# Mutating an antibody Fv against a KTSC domain-containing protein

The target is a bacterial KTSC domain-containing protein: MPHVESSMMTAVCYDAALRELEITFATGRVYVYGDVPAEIYAALLAAPSKGEYFNAAIRDAFPTRRTR

The starting Fv, numbered sequentially along each chain, is: VH: QVQLVQSGAEVKKPGSSVKVSCKASGYTLTNLYISWVRQAPGQGLEWIGGIVPSSGRTNYNAKFQGRVTITVDKSTTTAYMELSSLRSEDTAVYFCARHERIYNVIAMAVWGQGTTVTVSS VL: DIQMTQSPSSLSASVGDRVTITCKASQSIYFLLAWYQQKPGKAPKFLIYAADNLDSGVPDRFSGSGSGTDFTLTISSLQPEDFATYFCQQTVEGPFTFGQGTKLEIK

The predicted pose of the binder on its target:
Amino acid sequence: MPHVESSMMTAVCYDAALRELEITFATGRVYVYGDVPAEIYAALLAAPSKGEYFNAAIRDAFPTRRTR
Amino acid sequence: QVQLVQSGAEVKKPGSSVKVSCKASGYTLTNLYISWVRQAPGQGLEWIGGIVPSSGRTNYNAKFQGRVTITVDKSTTTAYMELSSLRSEDTAVYFCARHERIYNVIAMAVWGQGTTVTVSS
Amino acid sequence: DIQMTQSPSSLSASVGDRVTITCKASQSIYFLLAWYQQKPGKAPKFLIYAADNLDSGVPDRFSGSGSGTDFTLTISSLQPEDFATYFCQQTVEGPFTFGQGTKLEIK
């Protein structure tokens, strides 16, 4: 069973003033997710598999831009 | 060294307005948030509001909504906080603080020296 | 708004003492809490982010702990330069409210 999702991201940064979640993926690409509540960020950090949580709760759920 | 340099002390009458400046020294303003915080004599810290320099989007503490305006002049790397309809209870030291990226978090890591505003009749 | 309540409001301690300051949120802030140190006439100095992460250059005698609603700042062995007022701040949502502060005085 692939467990790649926990190795999917190398960095996560949240800005509560902007409601922006920045994720640096293992590929080196950086995406910013807008309008993200702090609950999502907290849940992502607490998740046993960050990759599985990302796919279930974050991917395609928020306005998204690539910055790198 | 990155610094935020604020304008000098002000003495104001009730009902007037004050505009405090906060100039970034040693770098240009970034897209990172600038907050304004005040501290009345002998009291704690109170968050007033803030601004995203790149977009101009603002957020205000509801306590100050309608009386506060926060702006940025990117050409001079300066943020401003204007407070209107001043009352004696607005007497405080007003700080600007820049949010900084510290590893994977954004934090209010850089503070201006403070601007004392005294409101007296 | 999320209310932040610190205790104690003030305390007296001696150099070398272990000191604990608590901060309680009116609702869960997860781990999104910062600590600041402020000396008279100065701007606050950032110490700790995300409840337990020390800012660069902060001495390791400082530590933070907690999650949810209950948080603690600990100074393991007080030094003369640690006599100051300490503030917590929730960093979950605006308005980003502070605790009322804890004044730490030399005994």
């Amino acid at each position: 069973m692939p467990h790649v999702e926990s190795s999917m991201m190398t960095a996560v940064c949240y800005d509560a003033a902007l409601r922006e979640l920045e994720i640096t993926f293992a590929t080196g690409r950086v995406y910013v997710y807008g309008d993200v509540p702090a609950e999502i960020y907290a849940a992502l950090l607490a998740a046993p598999s960050k990759g599985e949580y990302f796919n279930a709760a974050i991917r395609d759920a928020f306005p998204t831009r690539r910055t790198r | 060294q990155v610094q935020l340099v604020q304008s000098g002390a002000e003495v104001k009458k009730p009902g007037s307005s004050v505009k405090v400046s906060c100039k970034a020294s040693g770098y240009t303003l970034t897209n990172l948030y600038i907050s304004w915080v005040r501290q009345a004599p002998g009291q704690g810290l109170e968050w007033i509001g803030g601004i995203v320099p790149s977009s101009g989007r603002t957020n205000y503490n509801a306590k100050f909504q309608g009386r506060v305006t926060i702006t940025v002049d990117k050409s001079t790397t300066t943020a401003y906080m204007e407070l209107s309809s001043l009352r004696s209870e607005d007497t405080a030291v007003y700080f600007c603080a820049r949010h900084e990226r510290i590893y994977n978090v954004i934090a209010m890591a850089v503070w201006g020296q403070g601007t004392t505003v005294t409101v007296s009749s | 708004d999320i209310q932040m309540t610190q205790s104690p409001s003030s305390l007296s301690a001696s150099v070398g003492d272990r000191v604990t300051i608590t901060c309680k949120a009116s609702q869960s802030i997860y781990f999104l809490l910062a600590w600041y140190q402020q000396k008279p006439g100065k701007a606050p100095k950032f110490l700790i982010y995300a409840a337990d992460n020390l800012d660069s250059g902060v001495p390791d005698r400082f530590s933070g702990s907690g999650s949810g609603t209950d948080f603690t700042l600990t100074i393991s062995s007080l030094q003369p330069e640690d006599f100051a007022t300490y503030f917590c701040q929730q960093t979950v949502e605006g308005p980003f409210t502070f605790g009322q502060g804890t004044k730490l005085e030399i005994k």

Every structure and binding effect described here is a computational prediction, not a measurement.

## Heavy R57I + N104W

Heavy R57, in CDR-H2, hydrogen-bonds to the backbone of target A17 and rests against L18. Heavy N104, in CDR-H3, grazes target V12, C13, Y14 and Y41. Does heavy R57I + N104W disrupt the binder's association with the target?

Result: Yes, association is predicted to suffer, and no reliable pose emerges. The lost hydrogen bond or the bulky tryptophan could be responsible. The starting design remains the baseline.

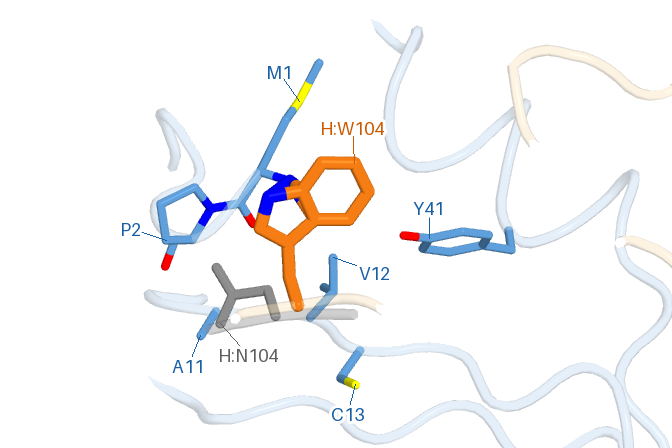
Heavy N104W is shown near target M1, P2, A11, V12, C13 and Y41, with the old side chain gray, the new one orange and target residues blue. In every panel, a dashed line is a polar contact in that particular model; the text follows the consensus of the predictions, so the two can differ.

## Light Y30R

Light Y30, in CDR-L1, lies against E39 and A42 on a target helix. I only have budget for mutants that improve binding. Does light Y30R qualify?

Result: It doesn't; predicted binding drops sharply, and the pose is uncertain. Although target E39 is acidic, a long, charged side chain seems to fit this patch poorly.

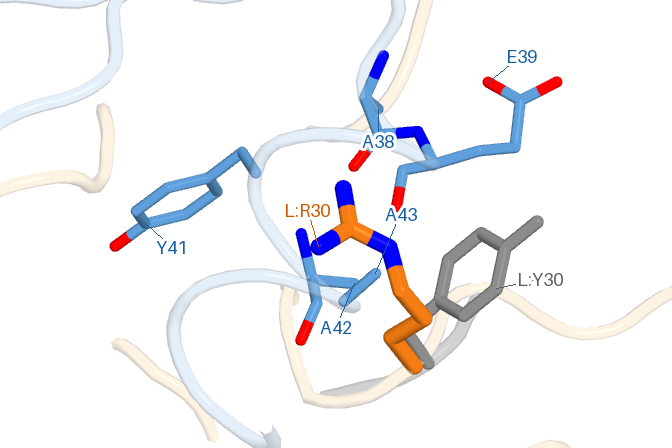
Light Y30R is overlaid on the baseline pose beside target A38, E39, Y41, A42 and A43.

## Heavy V52W

Heavy V52, in CDR-H2, makes a hydrophobic contact with L18 in a target loop. Could heavy V52W weaken the interaction?

Result: Yes, it likely weakens it greatly. The mutant cannot be placed with confidence, perhaps because tryptophan overfills the space that valine occupies.

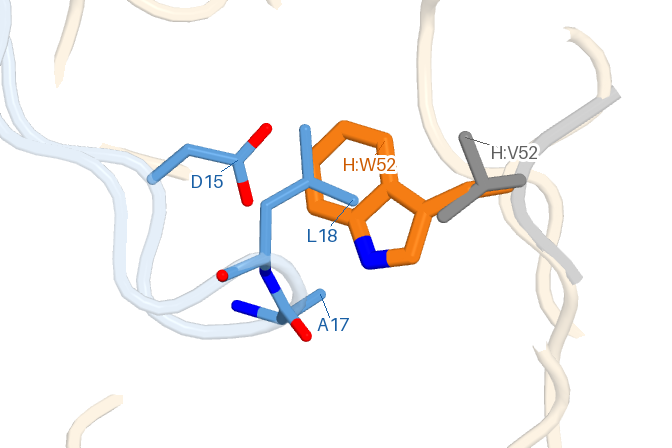
Heavy V52W is overlaid on the baseline pose beside target D15, A17 and L18.

## Heavy R101Y + I106E + light F31E

In CDR-H3, heavy R101 touches target C13 and forms a salt bridge with E22, while heavy I106 covers target C13 and D15. Light F31 sits on the target helix at Y41, A42 and L45. Would you estimate that heavy R101Y + I106E + light F31E improves, impairs or maintains binding?

Result: It likely impairs binding severely, leaving no dependable pose. Losing the salt bridge and charging two hydrophobic positions could each contribute.

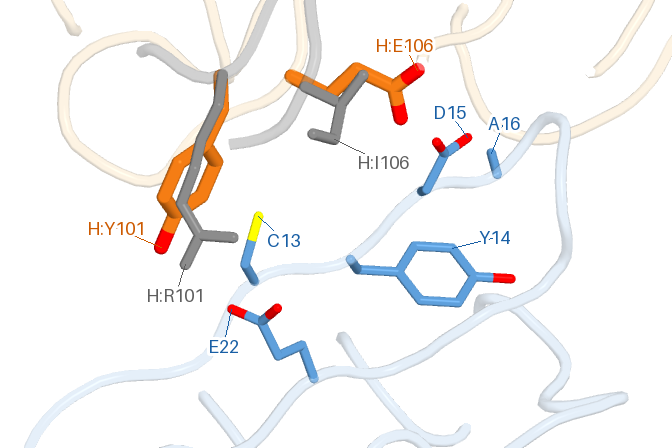
Heavy I106E and R101Y are overlaid on the baseline pose beside target C13, Y14, D15, A16 and E22.

## Heavy R57N

Heavy R57 reaches target L18 and the backbone of A17. In what direction, if any, would heavy R57N move binding?

Result: No direction; predicted binding stays put, and the baseline keeps arginine. The shorter asparagine makes no lasting target contact, so arginine's contacts appear dispensable. Their loss alone probably does not explain heavy R57I + N104W.

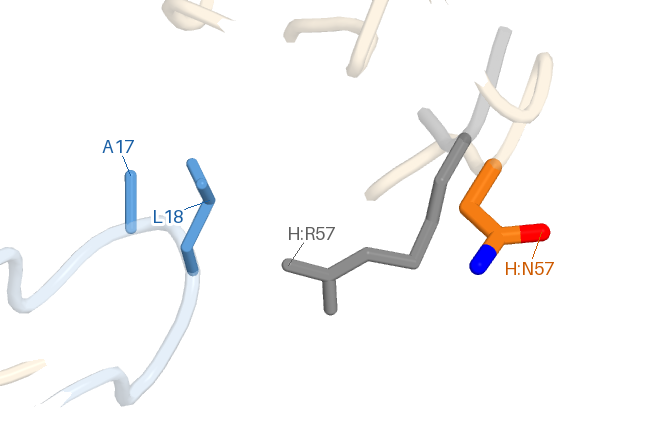
Heavy R57N is shown with target A17 and L18.

## Heavy R101L + light F31L

Heavy R101 pairs with target E22 and touches C13, while light F31 covers target Y41, A42 and L45. Does heavy R101L + light F31L disrupt association?

Result: Yes, modelled association is badly disrupted, and the pose is unresolved. Leucine offers neither arginine's charge nor phenylalanine's flat ring. At least one position seems to need more than a hydrophobic side chain.

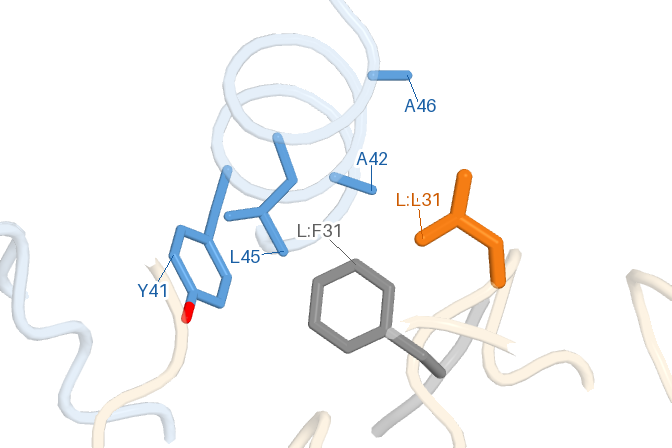
Light F31L is shown with target Y41, A42, L45 and A46.

## Light G94L

Light G94, in CDR-L3, has no consistent contact with the target. My budget covers only mutants that improve binding. Does light G94L qualify?

Result: It qualifies; predicted binding rises greatly, and this mutant becomes the baseline. Light L94 settles against target A17. Elsewhere, heavy Y103 gains contact with target M1, and heavy I106 forms a backbone-to-backbone hydrogen bond with target Y14. Leucine may fill a gap beside the target loop and help seat CDR-H3.

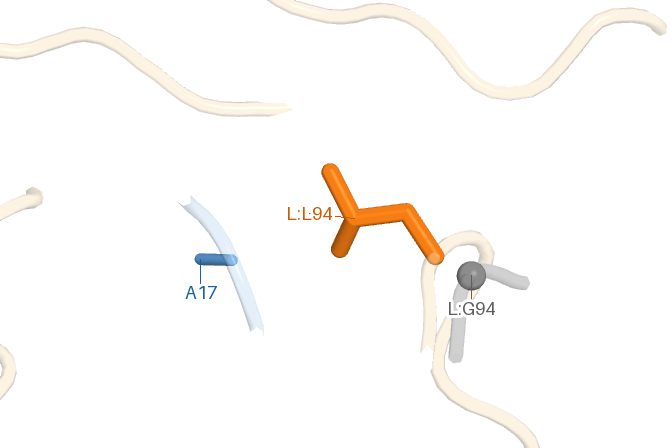
Light G94L is shown with target A17.

## Heavy Y103G + light T91N

Heavy Y103 leans on M1 and P2 at the target's N-terminus, and light T91 brushes target A16. Could heavy Y103G + light T91N weaken the interaction?

Result: Unlikely; it is predicted to strengthen it, and both mutations join the baseline. Heavy G103 only skims target C13, and light N91 still just brushes target A16, so the contacts do not explain the gain. Glycine might let CDR-H3 relax, but neither mutation is tested alone.

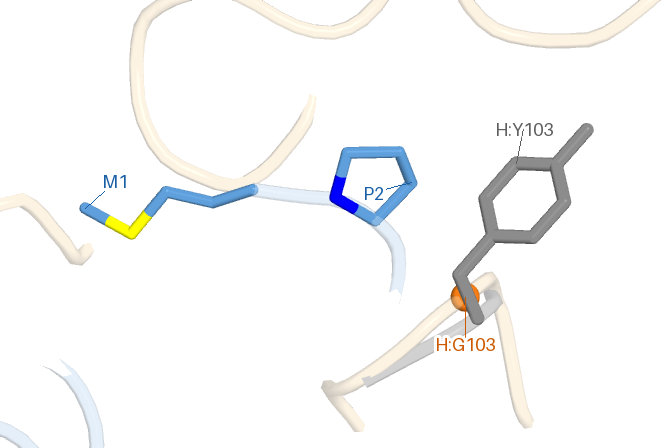
Heavy Y103G is shown with target M1 and P2.

## Heavy R57K + I106V + light V92T

Heavy R57 now rests only on target L18. Heavy I106 contacts target C13 and D15 and pairs with the Y14 backbone. Light V92 grazes target Y14, A16 and A38. Is heavy R57K + I106V + light V92T expected to improve, impair or maintain binding?

Result: It likely improves binding, and all three mutations enter the baseline. Heavy K57 has no stable contact, while heavy V106 keeps the target Y14 bond and D15 contact. Light T92 packs against target A38, and light L32 gains target Y14. A closer fit of the light chain may explain the gain, though no single mutation can be credited.

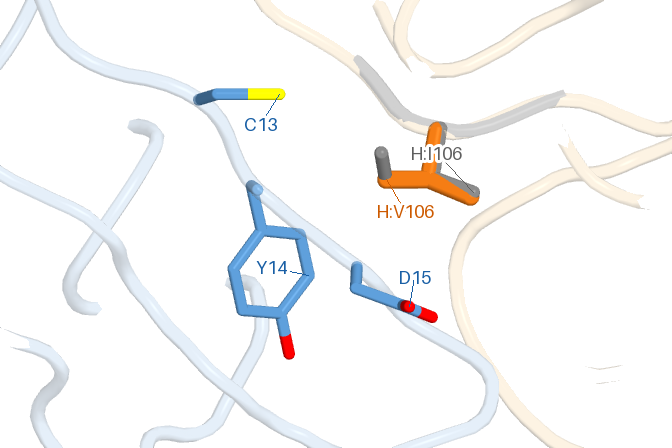
Heavy I106V is shown with target C13, Y14 and D15.

## Heavy Y33H + R101L + light Y30K

Heavy Y33, in CDR-H1, covers target A17 and L18, and heavy R101 engages target C13 and E22. Light Y30 spans target A38, E39 and A42. Which way, if any, would heavy Y33H + R101L + light Y30K move binding?

Result: Steeply downward in the prediction, with no trustworthy pose. As in the earlier replacements of heavy R101, losing the salt bridge is a plausible cause, but the accompanying mutations could matter as much.

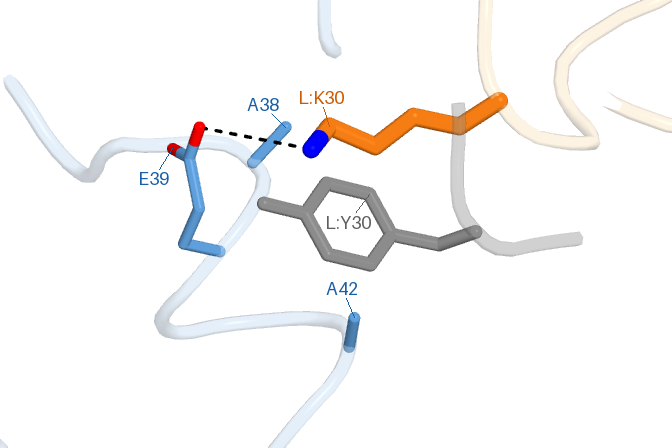
Light Y30K is shown with target A38, E39 and A42.

## Heavy N104L

Heavy N104 now sits against target V12. Its backbone hydrogen-bonds to target Y14 and Y41, and its side chain also bonds to Y41. Does heavy N104L disrupt association?

Result: No, computed association is essentially unaffected, and the baseline keeps asparagine. Leucine retains the backbone bonds, loses the side-chain bond and trades target V12 for P2. The backbone therefore seems more important here than the amide.

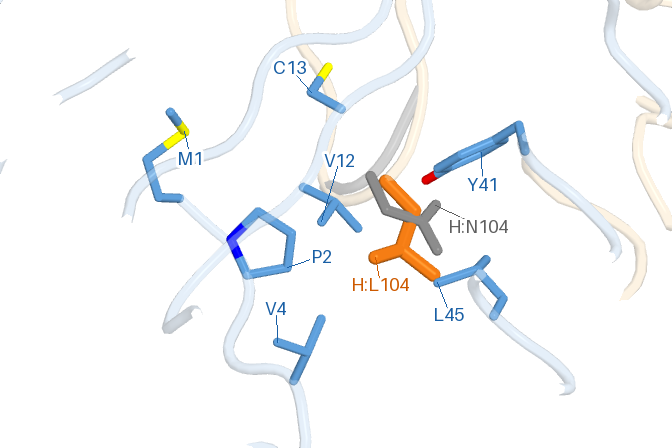
Heavy N104L is shown with target M1, P2, V4, V12, C13, Y41 and L45.

## Light Y30A + F96Y

Light Y30 lies along target A38, E39 and A42, while light F96, in CDR-L3, presses on target A16 and A17. I can only afford mutants that improve binding. Does light Y30A + F96Y qualify?

Result: It doesn't; predicted binding is flat, and the baseline stands. Light A30 just reaches target A42, light Y96 only skims target A16 and A17, and light L32 loses target Y14. These thinner contacts do not explain the steady outcome. The light Y30 ring appears dispensable, suggesting that Y30R suffers from what arginine adds.

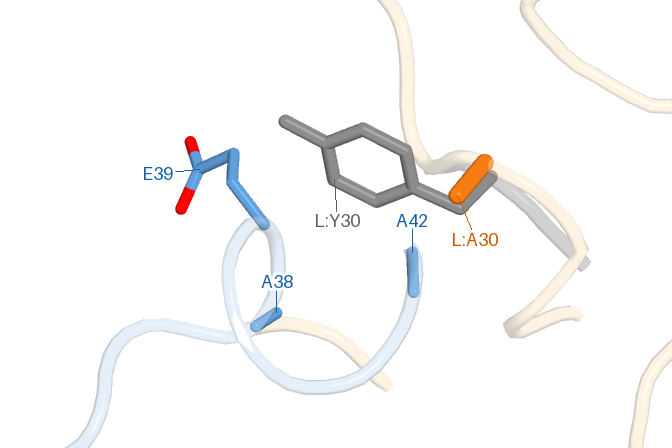
Light Y30A is shown with target A38, E39 and A42.

## Light D52M

Light D52, in CDR-L2, makes no persistent target contact. Could light D52M weaken the interaction?

Result: Unlikely; it is expected to stay similar, and the mutation is not kept. Methionine does not engage the target either, which probably explains why removing the charge matters little.

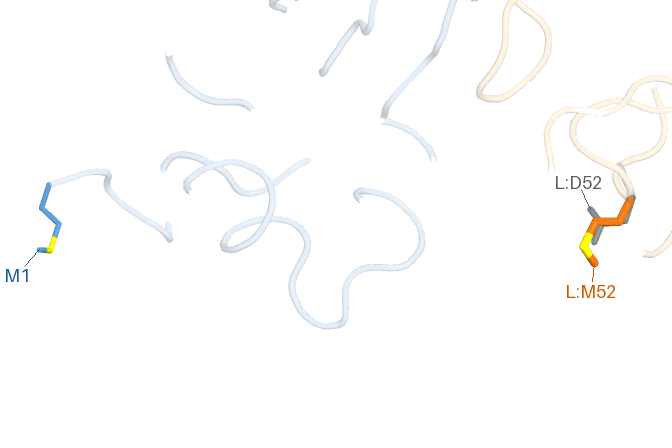
Light D52M is shown with target M1.

## Light F96L

The ring of light F96 meets the target loop at A16 and A17. Would you estimate that light F96L improves, impairs or maintains binding?

Result: It likely maintains binding, and the baseline is unchanged. Leucine has no regular contact with the target. Together with the tyrosine mutant, this suggests that close packing here is optional.

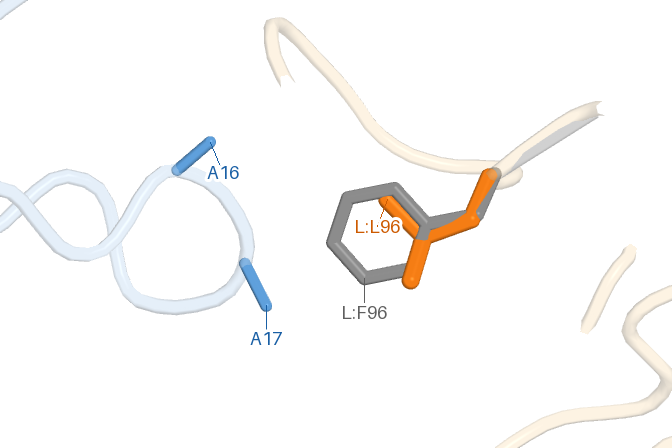
Light F96L is shown with target A16 and A17.

## Heavy V105W

Heavy V105, in CDR-H3, lightly touches target C13, Y14 and Y41. In what direction, if any, would heavy V105W move binding?

Result: Downward, by a large predicted margin. Tryptophan makes only glancing contact with target C13 and Y14, and light L32 loses target Y14. The big ring may crowd neighboring binder loops without adding useful packing.

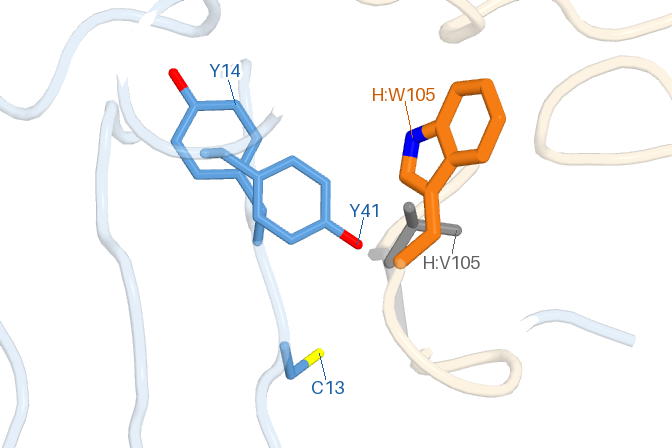
Heavy V105W is shown with target C13, Y14 and Y41.

## Heavy H99F + N104D + light Y30R

Heavy H99, in CDR-H3, grazes target A17. Heavy N104 touches target V12 and bonds to Y14 and Y41, while light Y30 covers target A38, E39 and A42. Does heavy H99F + N104D + light Y30R disrupt association?

Result: Yes, the predicted disruption is severe, and no convincing pose forms. Light Y30R is very damaging alone and could account for this, so the effects of the heavy mutations remain unknown.

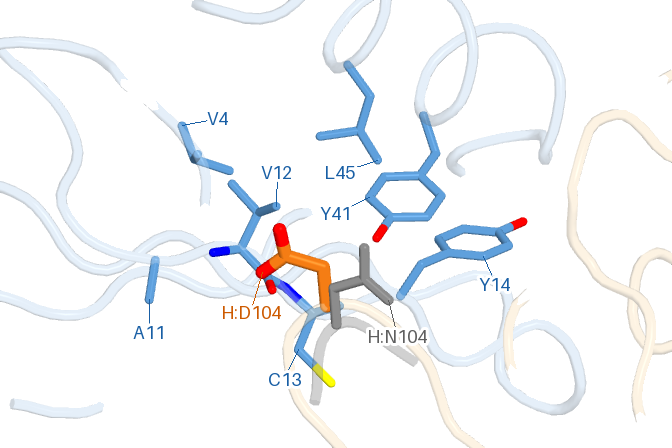
Heavy N104D is overlaid on the baseline pose beside target V4, A11, V12, C13, Y14, Y41 and L45.

## Heavy Y33G + V106L

Heavy Y33 rests on target A17 and L18. Heavy V106 touches target D15 and pairs with the Y14 backbone. With budget only for improved binding, does heavy Y33G + V106L qualify?

Result: It doesn't; modelled binding falls sharply. Heavy G33 loses hold of the target, and heavy L106 contacts target C13 and D15 without the Y14 bond. Heavy K57 and V105 gain target L18 and Y41 respectively, but light L32 and F96 lose target Y14 and A17. Either the missing ring or the disturbed backbone pairing could be the cause.

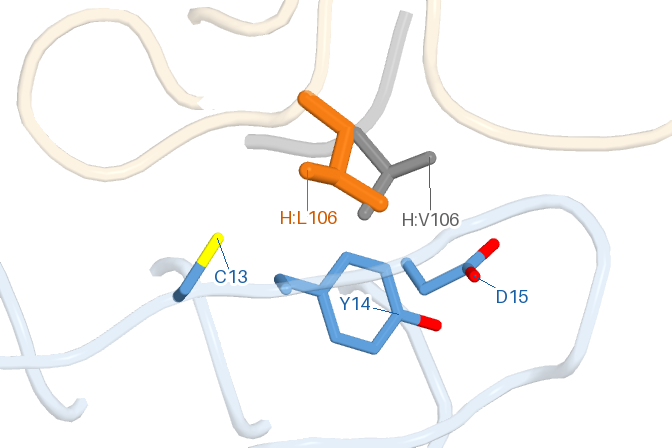
Heavy V106L is shown with target C13, Y14 and D15.

## Heavy V106Q + light F96M

Heavy V106 meets the target strand at Y14 and D15, and light F96 meets target A16 and A17 just beyond it. Could heavy V106Q + light F96M weaken the interaction?

Result: Yes, it likely weakens it greatly. Heavy Q106 keeps the target Y14 backbone bond and touches C13 and D15, while light M96 retains target A17. Heavy N104 gains packing with target Y41, and light L32 loses target Y14. These modest shifts do not explain so large a drop. Since light position 96 tolerates other replacements, the longer, polar glutamine is the likelier cause.

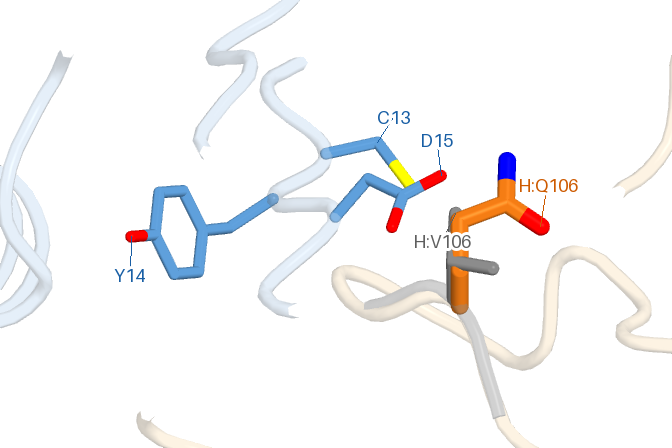
Heavy V106Q is shown with target C13, Y14 and D15.

## Which design comes out best?

The last baseline carries heavy R57K + Y103G + I106V and light T91N + V92T + G94L, and it is predicted to bind far better than the start.

Its sequence is: VH: QVQLVQSGAEVKKPGSSVKVSCKASGYTLTNLYISWVRQAPGQGLEWIGGIVPSSGKTNYNAKFQGRVTITVDKSTTTAYMELSSLRSEDTAVYFCARHERIGNVVAMAVWGQGTTVTVSS VL: DIQMTQSPSSLSASVGDRVTITCKASQSIYFLLAWYQQKPGKAPKFLIYAADNLDSGVPDRFSGSGSGTDFTLTISSLQPEDFATYFCQQNTELPFTFGQGTKLEIK

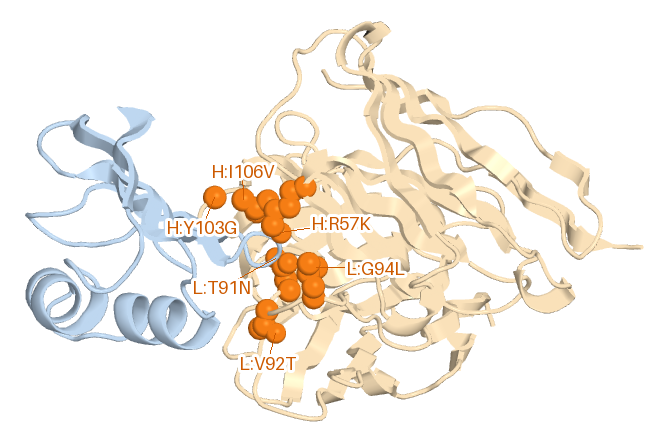
The final complex is shown with the target pale blue, the binder pale orange and the side chains that differ from the start as orange spheres.

## What does this target want from a binder?

The predictions favor a CDR-H3 that pairs with the target strand, using the backbones of heavy 104 and 106 to hydrogen-bond to target Y14. Asparagine or leucine serves at heavy 104, and compact valines suit heavy 105 and 106. Heavy R101 supplies a positive charge for target E22 and is best retained, although it is never changed alone.

The target's A16–L18 loop appears to want hydrophobic cover. Leucine at light 94 gives the clearest predicted gain, and heavy Y33 adds an aromatic ring, while light 96 is more forgiving. On the target helix, the favored design uses aromatic light Y30 and F31, aliphatic L32 and small T92, though light 30 also accepts alanine. Light N53 hydrogen-bonds to the backbone of target M1. Heavy K57, G103 and V106 and light N91 and T92 are supported only in their combinations.

The predictions argue against tryptophan at heavy 52 or 105 and arginine at light 30. With less certainty, they also discourage replacing heavy Y33 or light F31, or placing a longer polar or acidic side chain at heavy 106.